Substitutions in a nanobody against Bacteroidales TonB

The starting design was a nanobody (VHH) modelled against the energy transducer TonB from Bacteroidales, with both chains numbered sequentially.

Target: MPALMKWLSTNLKYPEEAAKNDVQGRVVVKFIVDKDGSVRDATVVKGVDKELDKEAIRLVMSMPKWVPAKVNEQVVASYFNLPVTFKITAPENESTTTKQ

Starting binder: QVQLVESGGGSVQPGGSLRLSCVVSGYSVSEAFPGWFRQVPGKGLEWVSGILDGYGYTYYADSVKGRFTISQDNAKNTVYLQMNSLKPEDTAMYYCAAVGYDEDRDVMENYWGKGTQVTVSS

Co-folded model of the target and the binder:
Amino acid sequence: MPALMKWLSTNLKYPEEAAKNDVQGRVVVKFIVDKDGSVRDATVVKGVDKELDKEAIRLVMSMPKWVPAKVNEQVVASYFNLPVTFKITAPENESTTTKQ
Amino acid sequence: QVQLVESGGGSVQPGGSLRLSCVVSGYSVSEAFPGWFRQVPGKGLEWVSGILDGYGYTYYADSVKGRFTISQDNAKNTVYLQMNSLKPEDTAMYYCAAVGYDEDRDVMENYWGKGTQVTVSS
Repeated sequence: MPALMKWLSTNLKYPEEAAKNDVQGRVVVKFIVDKDGSVRDATVVKGVDKELDKEAIRLVMSMPKWVPAKVNEQVVASYFNLPVTFKITAPENESTTTKQ
Repeated sequence: QVQLVESGGGSVQPGGSLRLSCVVSGYSVSEAFPGWFRQVPGKGLEWVSGILDGYGYTYYADSVKGRFTISQDNAKNTVYLQMNSLKPEDTAMYYCAAVGYDEDRDVMENYWGKGTQVTVSS
């Protein structure tokens, strides 16, 4: 698993009410990486649910510092669209295997 | 000394097709979050497409969905953008970018190419 995907899955905090109601999906978050490597202006451009959208923004805003982008040897601000996946896995300890 | 080098741009008539390539060196695309961006002169960067986690999950801006296809070849460390049914509004400088996470330094890394021009006109 790529390190970025591992970071996302490890730091995602599934909202309790959304998990209780089996609310799943992918939230697409747009954000800016500024010239100093800071993340700002995180907004949902494709939402799923109020609680999932809120957590996706929190997750993006909690990312570690970025090494700023360079274009033609110049540090530039850049923006990204990042899909954040919310998926509820089958209950463990019944018939669920974590392999696969 | 990560480098991304785009190629495959050019001029084409509306309805035509182009295939962009982005060769990555100094970093593995299988460990990155590659994507394509574009910029019309005098305007900001617009995100076009990305590929998540090397498992082949692809996602697209609404303006290109159904017409563009992103892919990657890990053995060649290369990212592609197949652009079909091109329109004059697709005219832009296209940039390849990749995002990685360095666990040891706890930082996100953001790598960009120099761009390749795509021009769609009669």

The binder's CDR3 lay across the target's N-terminal helix and P64–A69 loop, with Y101 against the helix and M108 making backbone hydrogen bonds to the loop. CDR2 and several framework residues covered the target's strand around F80–P83. All structures and binding effects here, however plausible, were computed and not measured. Each design was built on the best one so far, which I call the reference.

If I had to sum up the prediction for Y57K/Y59V/V107A in a word, it'd be worse. The model could not place this variant reliably. Binder Y57 had rested on target R26 and P83, and Y59 had touched P83 and hydrogen-bonded to the N81 backbone. Losing both rings and putting a lysine near an arginine may have hurt. Binder V107 had only grazed the target.

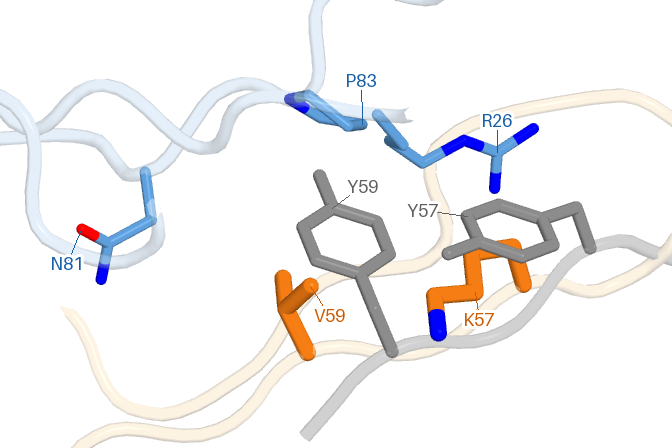
Y57K/Y59V near target R26, N81 and P83, with old side chains gray, new ones orange and target residues blue. In every panel, a dashed line is a polar contact in that particular model; only those that persist from model to model count as bonds in the text.

In this binder, Y101A/D106L reduced predicted binding, leaving no dependable pose. Binder Y101 had covered target A3, L4, W7 and P64, while D106 touched only P64. Alanine cannot span such a broad nonpolar patch, so I suspected position 101, though the effects were not separated.

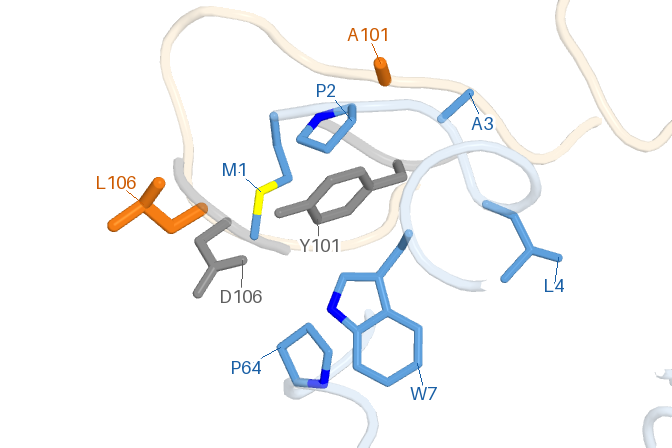
Y101A/D106L near target A3, L4, W7 and P64.

Relative to the reference, Y57H/Y101F/V107P was predicted to bind far worse. Its placement was uncertain, so the cause was too. Phenylalanine kept the ring at binder position 101 but lacked the hydroxyl, histidine offered target R26 and P83 a smaller ring, and proline may have distorted the backbone just before binder M108.

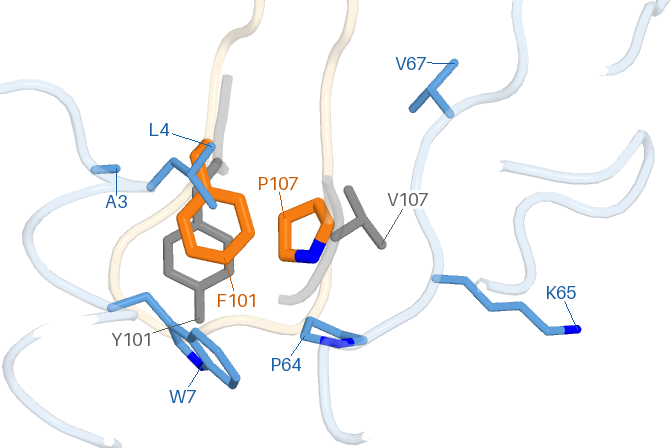
Y101F/V107P near target L4, W7, P64, K65 and V67.

The L52V/Y101V variant was a weaker predicted binder than the reference, again without a trustworthy pose. Binder L52 had lain against target M5 and P83. Both replacements were hydrophobic but shorter, so they may have fallen short of the target, particularly the patch around W7.

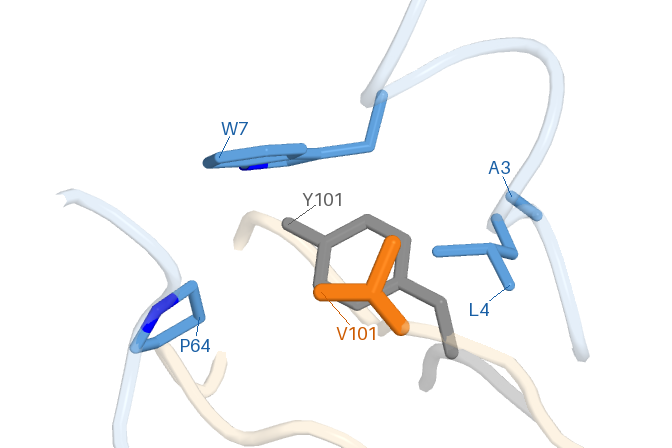
Y101V near target A3, L4, W7 and P64.

For E31D/V99Y, the one-word forecast was better. Binder position 31 skimmed target P2 before and after. Position 99 also kept its partners, target W66 and F80, while binder W112 lost target S78. A tyrosine plausibly filled the space beside those aromatics more fully than valine, although the contacts alone did not explain the gain. This became the reference.

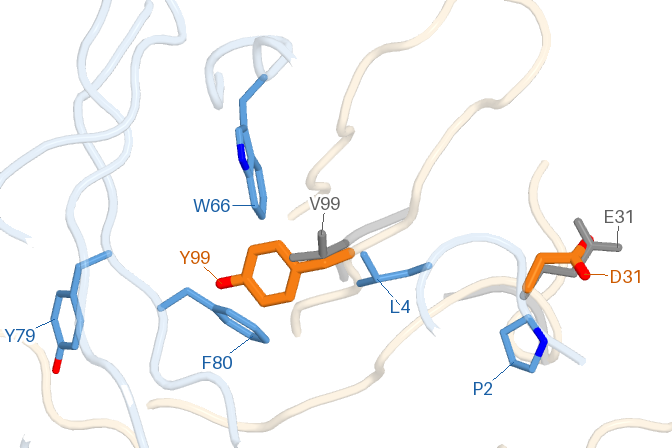
V99Y/E31D near target P2, L4, W66 and F80.

F33G/G54K left modelled binding about the same. Glycine gave up binder F33's contacts with target L4 and L82, and position 54 had no lasting contact either way. Binder L52 also lost target M5, and Y59 lost P83. The contacts did not explain why these losses cost so little. The reference stayed.

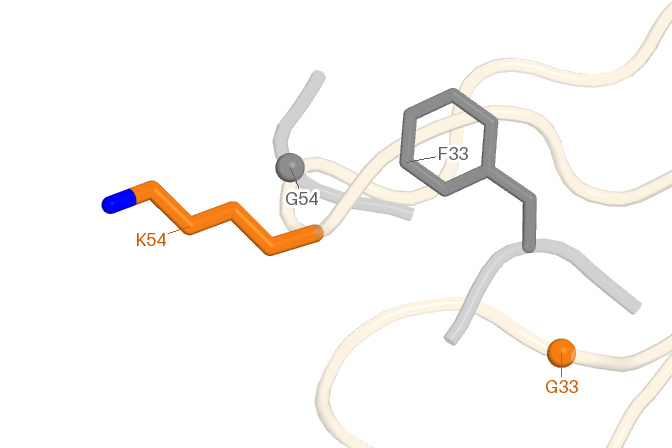
F33G/G54K, with the old binder laid onto the new pose and no target residue close enough to draw.

Against the reference, Y59F/V107A probably bound worse, going by the model. Binder F59 kept target P83 and added V28, but A107 lost valine's packing on target V67. Nearby, binder M108 lost target M63 and N110 lost W66, though Y95 gained a hydrogen bond to target N72. A looser hold on the target loop was one possible explanation.

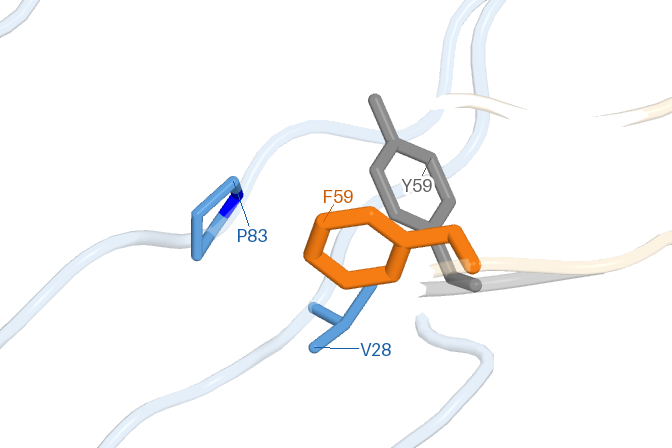
Y59F near target V28 and P83, with the old binder laid onto the new pose.

The S30V/E103V/N110V variant was computed to be weaker than the reference. Binder position 30 still only brushed target P2. Binder V103 lost glutamate's contact with target A3 and its salt bridge to K6. V110 touched target W66 and F80, but lost A69 and the hydrogen bond to the V67 backbone. The missing polar interactions likely outweighed the new packing.

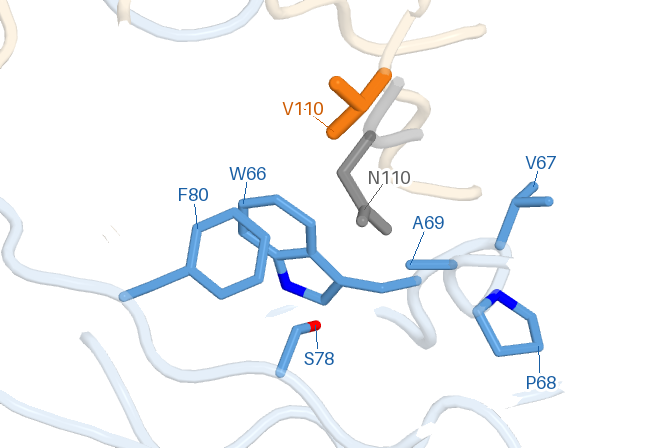
N110V near target W66, V67, A69 and F80.

In a word, the prediction for L52S/D106E was neutral. Binder S52 kept target P83 but lost M5, and E106 merely grazed target P64, which aspartate had packed against. Both contacts seemed peripheral, and neither substitution was kept.

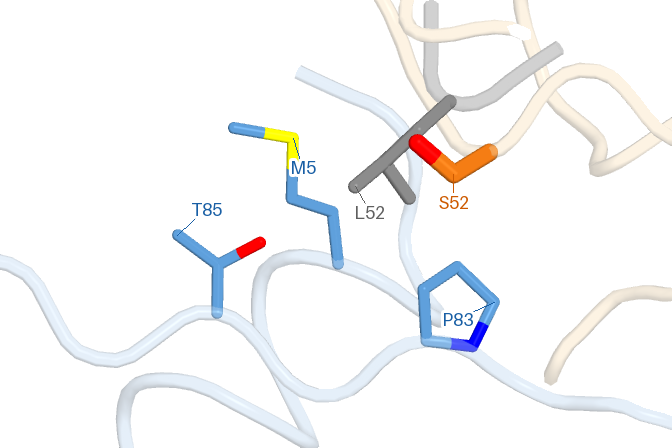
L52S near target M5, P83 and T85.

Y99P/Y101D sharply reduced predicted binding, and no reliable complex emerged. It removed the binder's rings from target W66 and F80 and from the patch around L4 and W7. Proline restricts the backbone and aspartate is costly to bury against nonpolar residues, so either could have been responsible.

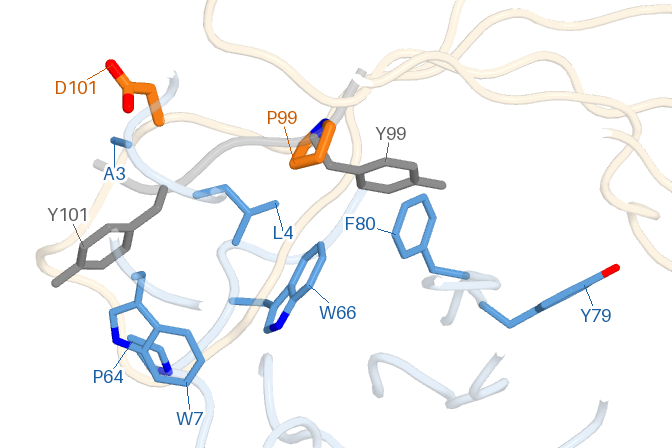
Y101D/Y99P laid onto the earlier design's pose, near target L4, W7, W66 and F80.

Compared with the reference, G56D/G100D was expected to bind better. Neither glycine had held the target, and binder D56 still did not. Binder D100, however, packed on target P2 and A3 and hydrogen-bonded to the backbone of A3 and L4. A helix's first turn has free backbone NH groups that suit a carboxylate, so I read this as helix capping. Elsewhere, gains included binder Y55 on target T85, while binder M108 and N110 lost some loop packing. Both substitutions were carried forward.

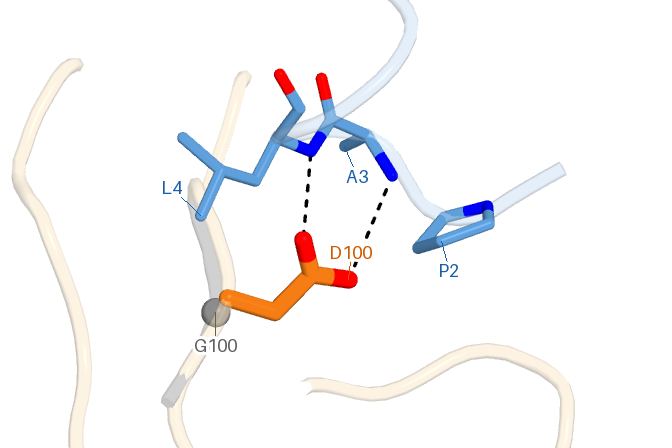
G100D near target P2, A3 and L4.

The D31V/M108L variant came out as a weaker predicted binder. Binder V31 lost aspartate's faint contact with target M1 and P2. L108 kept methionine's backbone bonds and its packing on target L4 and W66, even adding P64. Binder Y55 lost target M5 and T85, but the substituted sites themselves explained little.

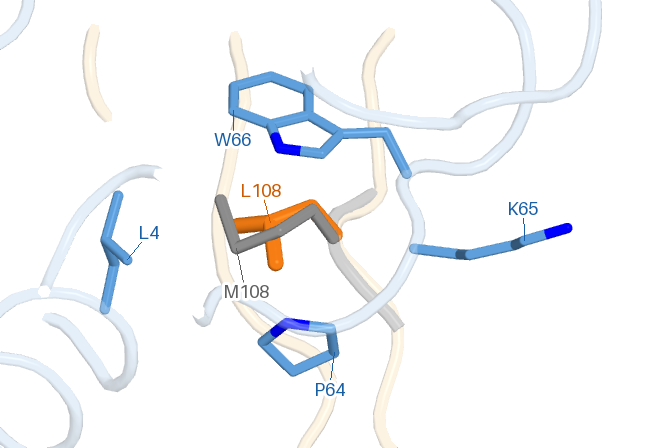
M108L near target L4, P64, K65 and W66.

My short summary of the prediction for A32L/F33Y/V107Y would be far better. Binder L32, like alanine, hardly touched target P2. Y33 kept target L4 and L82 and traded M5 for P2, while Y107 added target K65 to V67. Binder D31 now hydrogen-bonded to the target's M1 backbone and Y99 reached L82, although L45 and E109 lost contacts. The binder may have settled more snugly around the target's N-terminus, but no single substitution could take the credit. All three entered the reference.

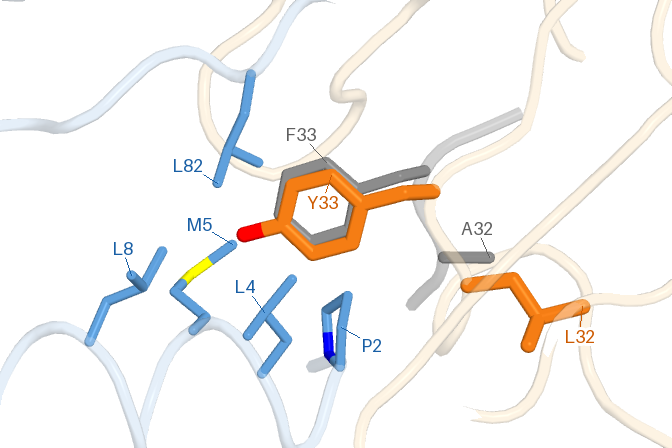
F33Y/A32L near target P2, L4, M5 and L82.

In this binder, M108I/N110T boosted computed binding. Binder I108 traded target L4 for P64, keeping W66 and the backbone bonds to K65 and V67. T110 no longer packed on target V67 but kept W66 and the bond to V67's backbone, as the earlier valine had not. These β-branched residues may have favored an extended backbone along the target loop. The gain came despite binder Y59 losing its bond to target N81, and this became the reference.

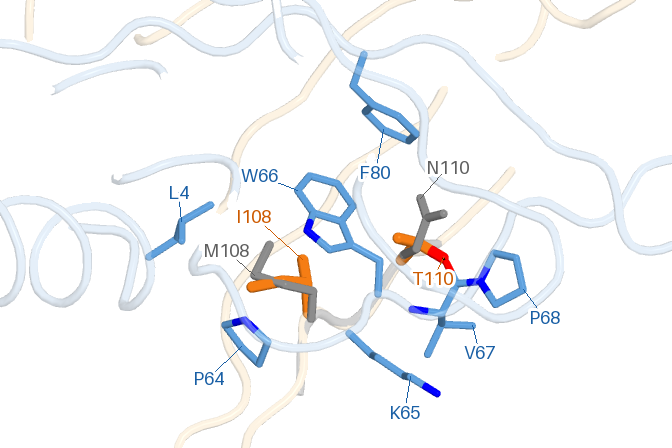
M108I/N110T near target P64, K65, W66 and V67.

Relative to that reference, Y99V/Y107I was modelled as binding worse. Binder V99 kept target W66 and F80 but lost L4 and L82, while I107 touched target V67 as tyrosine had. Binder D31, Y33 and D100 also lost contacts at target M1 and P2. Together with the earlier gain involving V99Y, this suggested that the large ring helped by bridging the target's helix and strand.

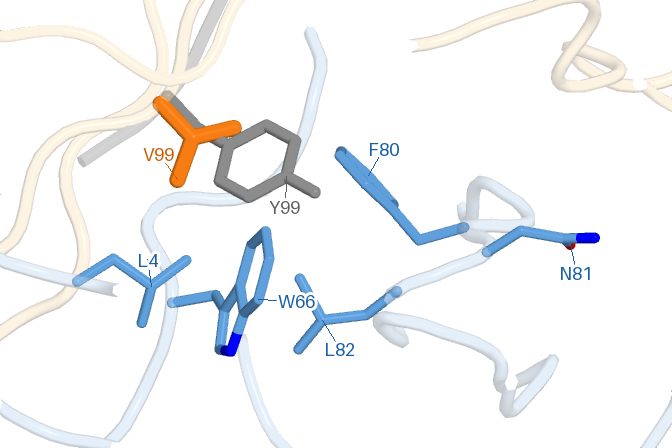
Y99V near target L4, W66, F80 and L82.

The D100L/Y101V variant was a far weaker binder by prediction, with no credible pose. Leucine's side chain could not make binder D100's hydrogen bonds to target A3 and L4, and valine offered W7 and P64 much less surface than Y101. Both grips on the helix were probably compromised.

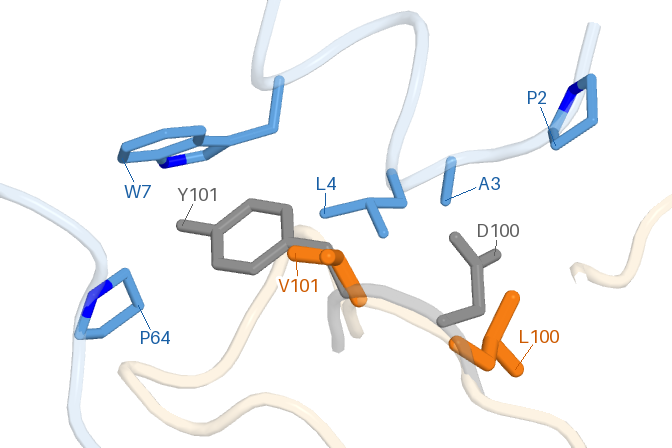
Y101V/D100L near target P2, A3, L4, W7 and P64.

Summing up D106W/I108Y, the forecast was far worse, and the model could not settle on a placement. Binder D106 had only skimmed target P64, whereas I108 sat against P64 and W66. Two bulky rings may have crowded this spot and disrupted the backbone pairing with target K65 and V67.

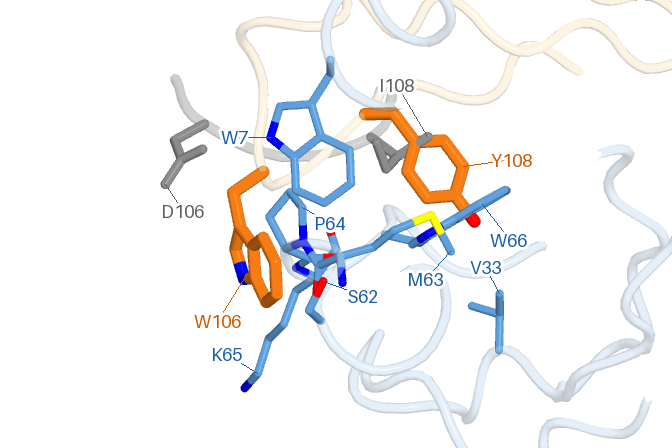
I108Y/D106W laid onto the earlier design's pose, near target W7, P64, K65 and W66.

The best design carried E31D/A32L/F33Y/G56D/V99Y/G100D/V107Y/M108I/N110T. It had a confidently modelled interface and was predicted to bind far better than the start.

Final binder: QVQLVESGGGSVQPGGSLRLSCVVSGYSVSDLYPGWFRQVPGKGLEWVSGILDGYDYTYYADSVKGRFTISQDNAKNTVYLQMNSLKPEDTAMYYCAAYDYDEDRDYIETYWGKGTQVTVSS

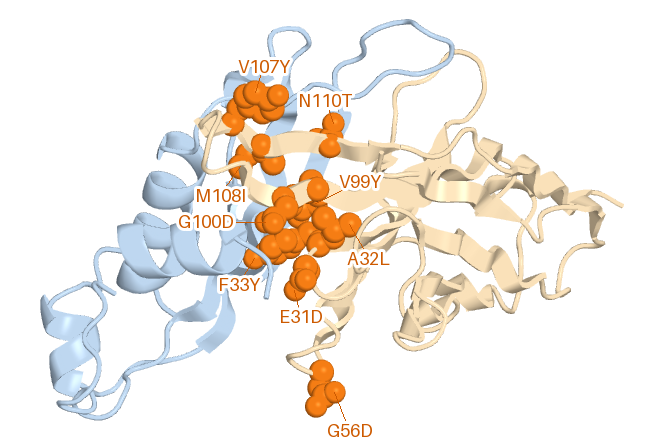
The whole final complex, with the target pale blue, the binder pale orange and side chains that differ from the start as orange spheres.

Overall, the predictions favored a binder whose CDR3 gripped the target's helix and loop together. That meant tyrosine at binder position 99 against target L4, W66, F80 and L82, aspartate at 100 at the start of the helix, and tyrosine at 101 over L4, W7 and P64. Along the loop, they favored tyrosine at 107, an aliphatic residue such as isoleucine at 108 with its backbone paired to target K65 and V67, and a small hydrogen-bonding residue such as threonine at 110. Binder D31 and Y33 at the target's N-terminus and Y57 and Y59 over target P83 completed the preferred surface, while positions 52 and 54 looked more tolerant.

The predictions argued against replacing binder Y101, shrinking 99 or 107, putting proline at either, adding bulky rings at 106 and 108, or swapping polar contacts at 100, 103 and 110 for purely hydrophobic side chains. Since substitutions always came in groups, each of these single-position preferences remained an inference.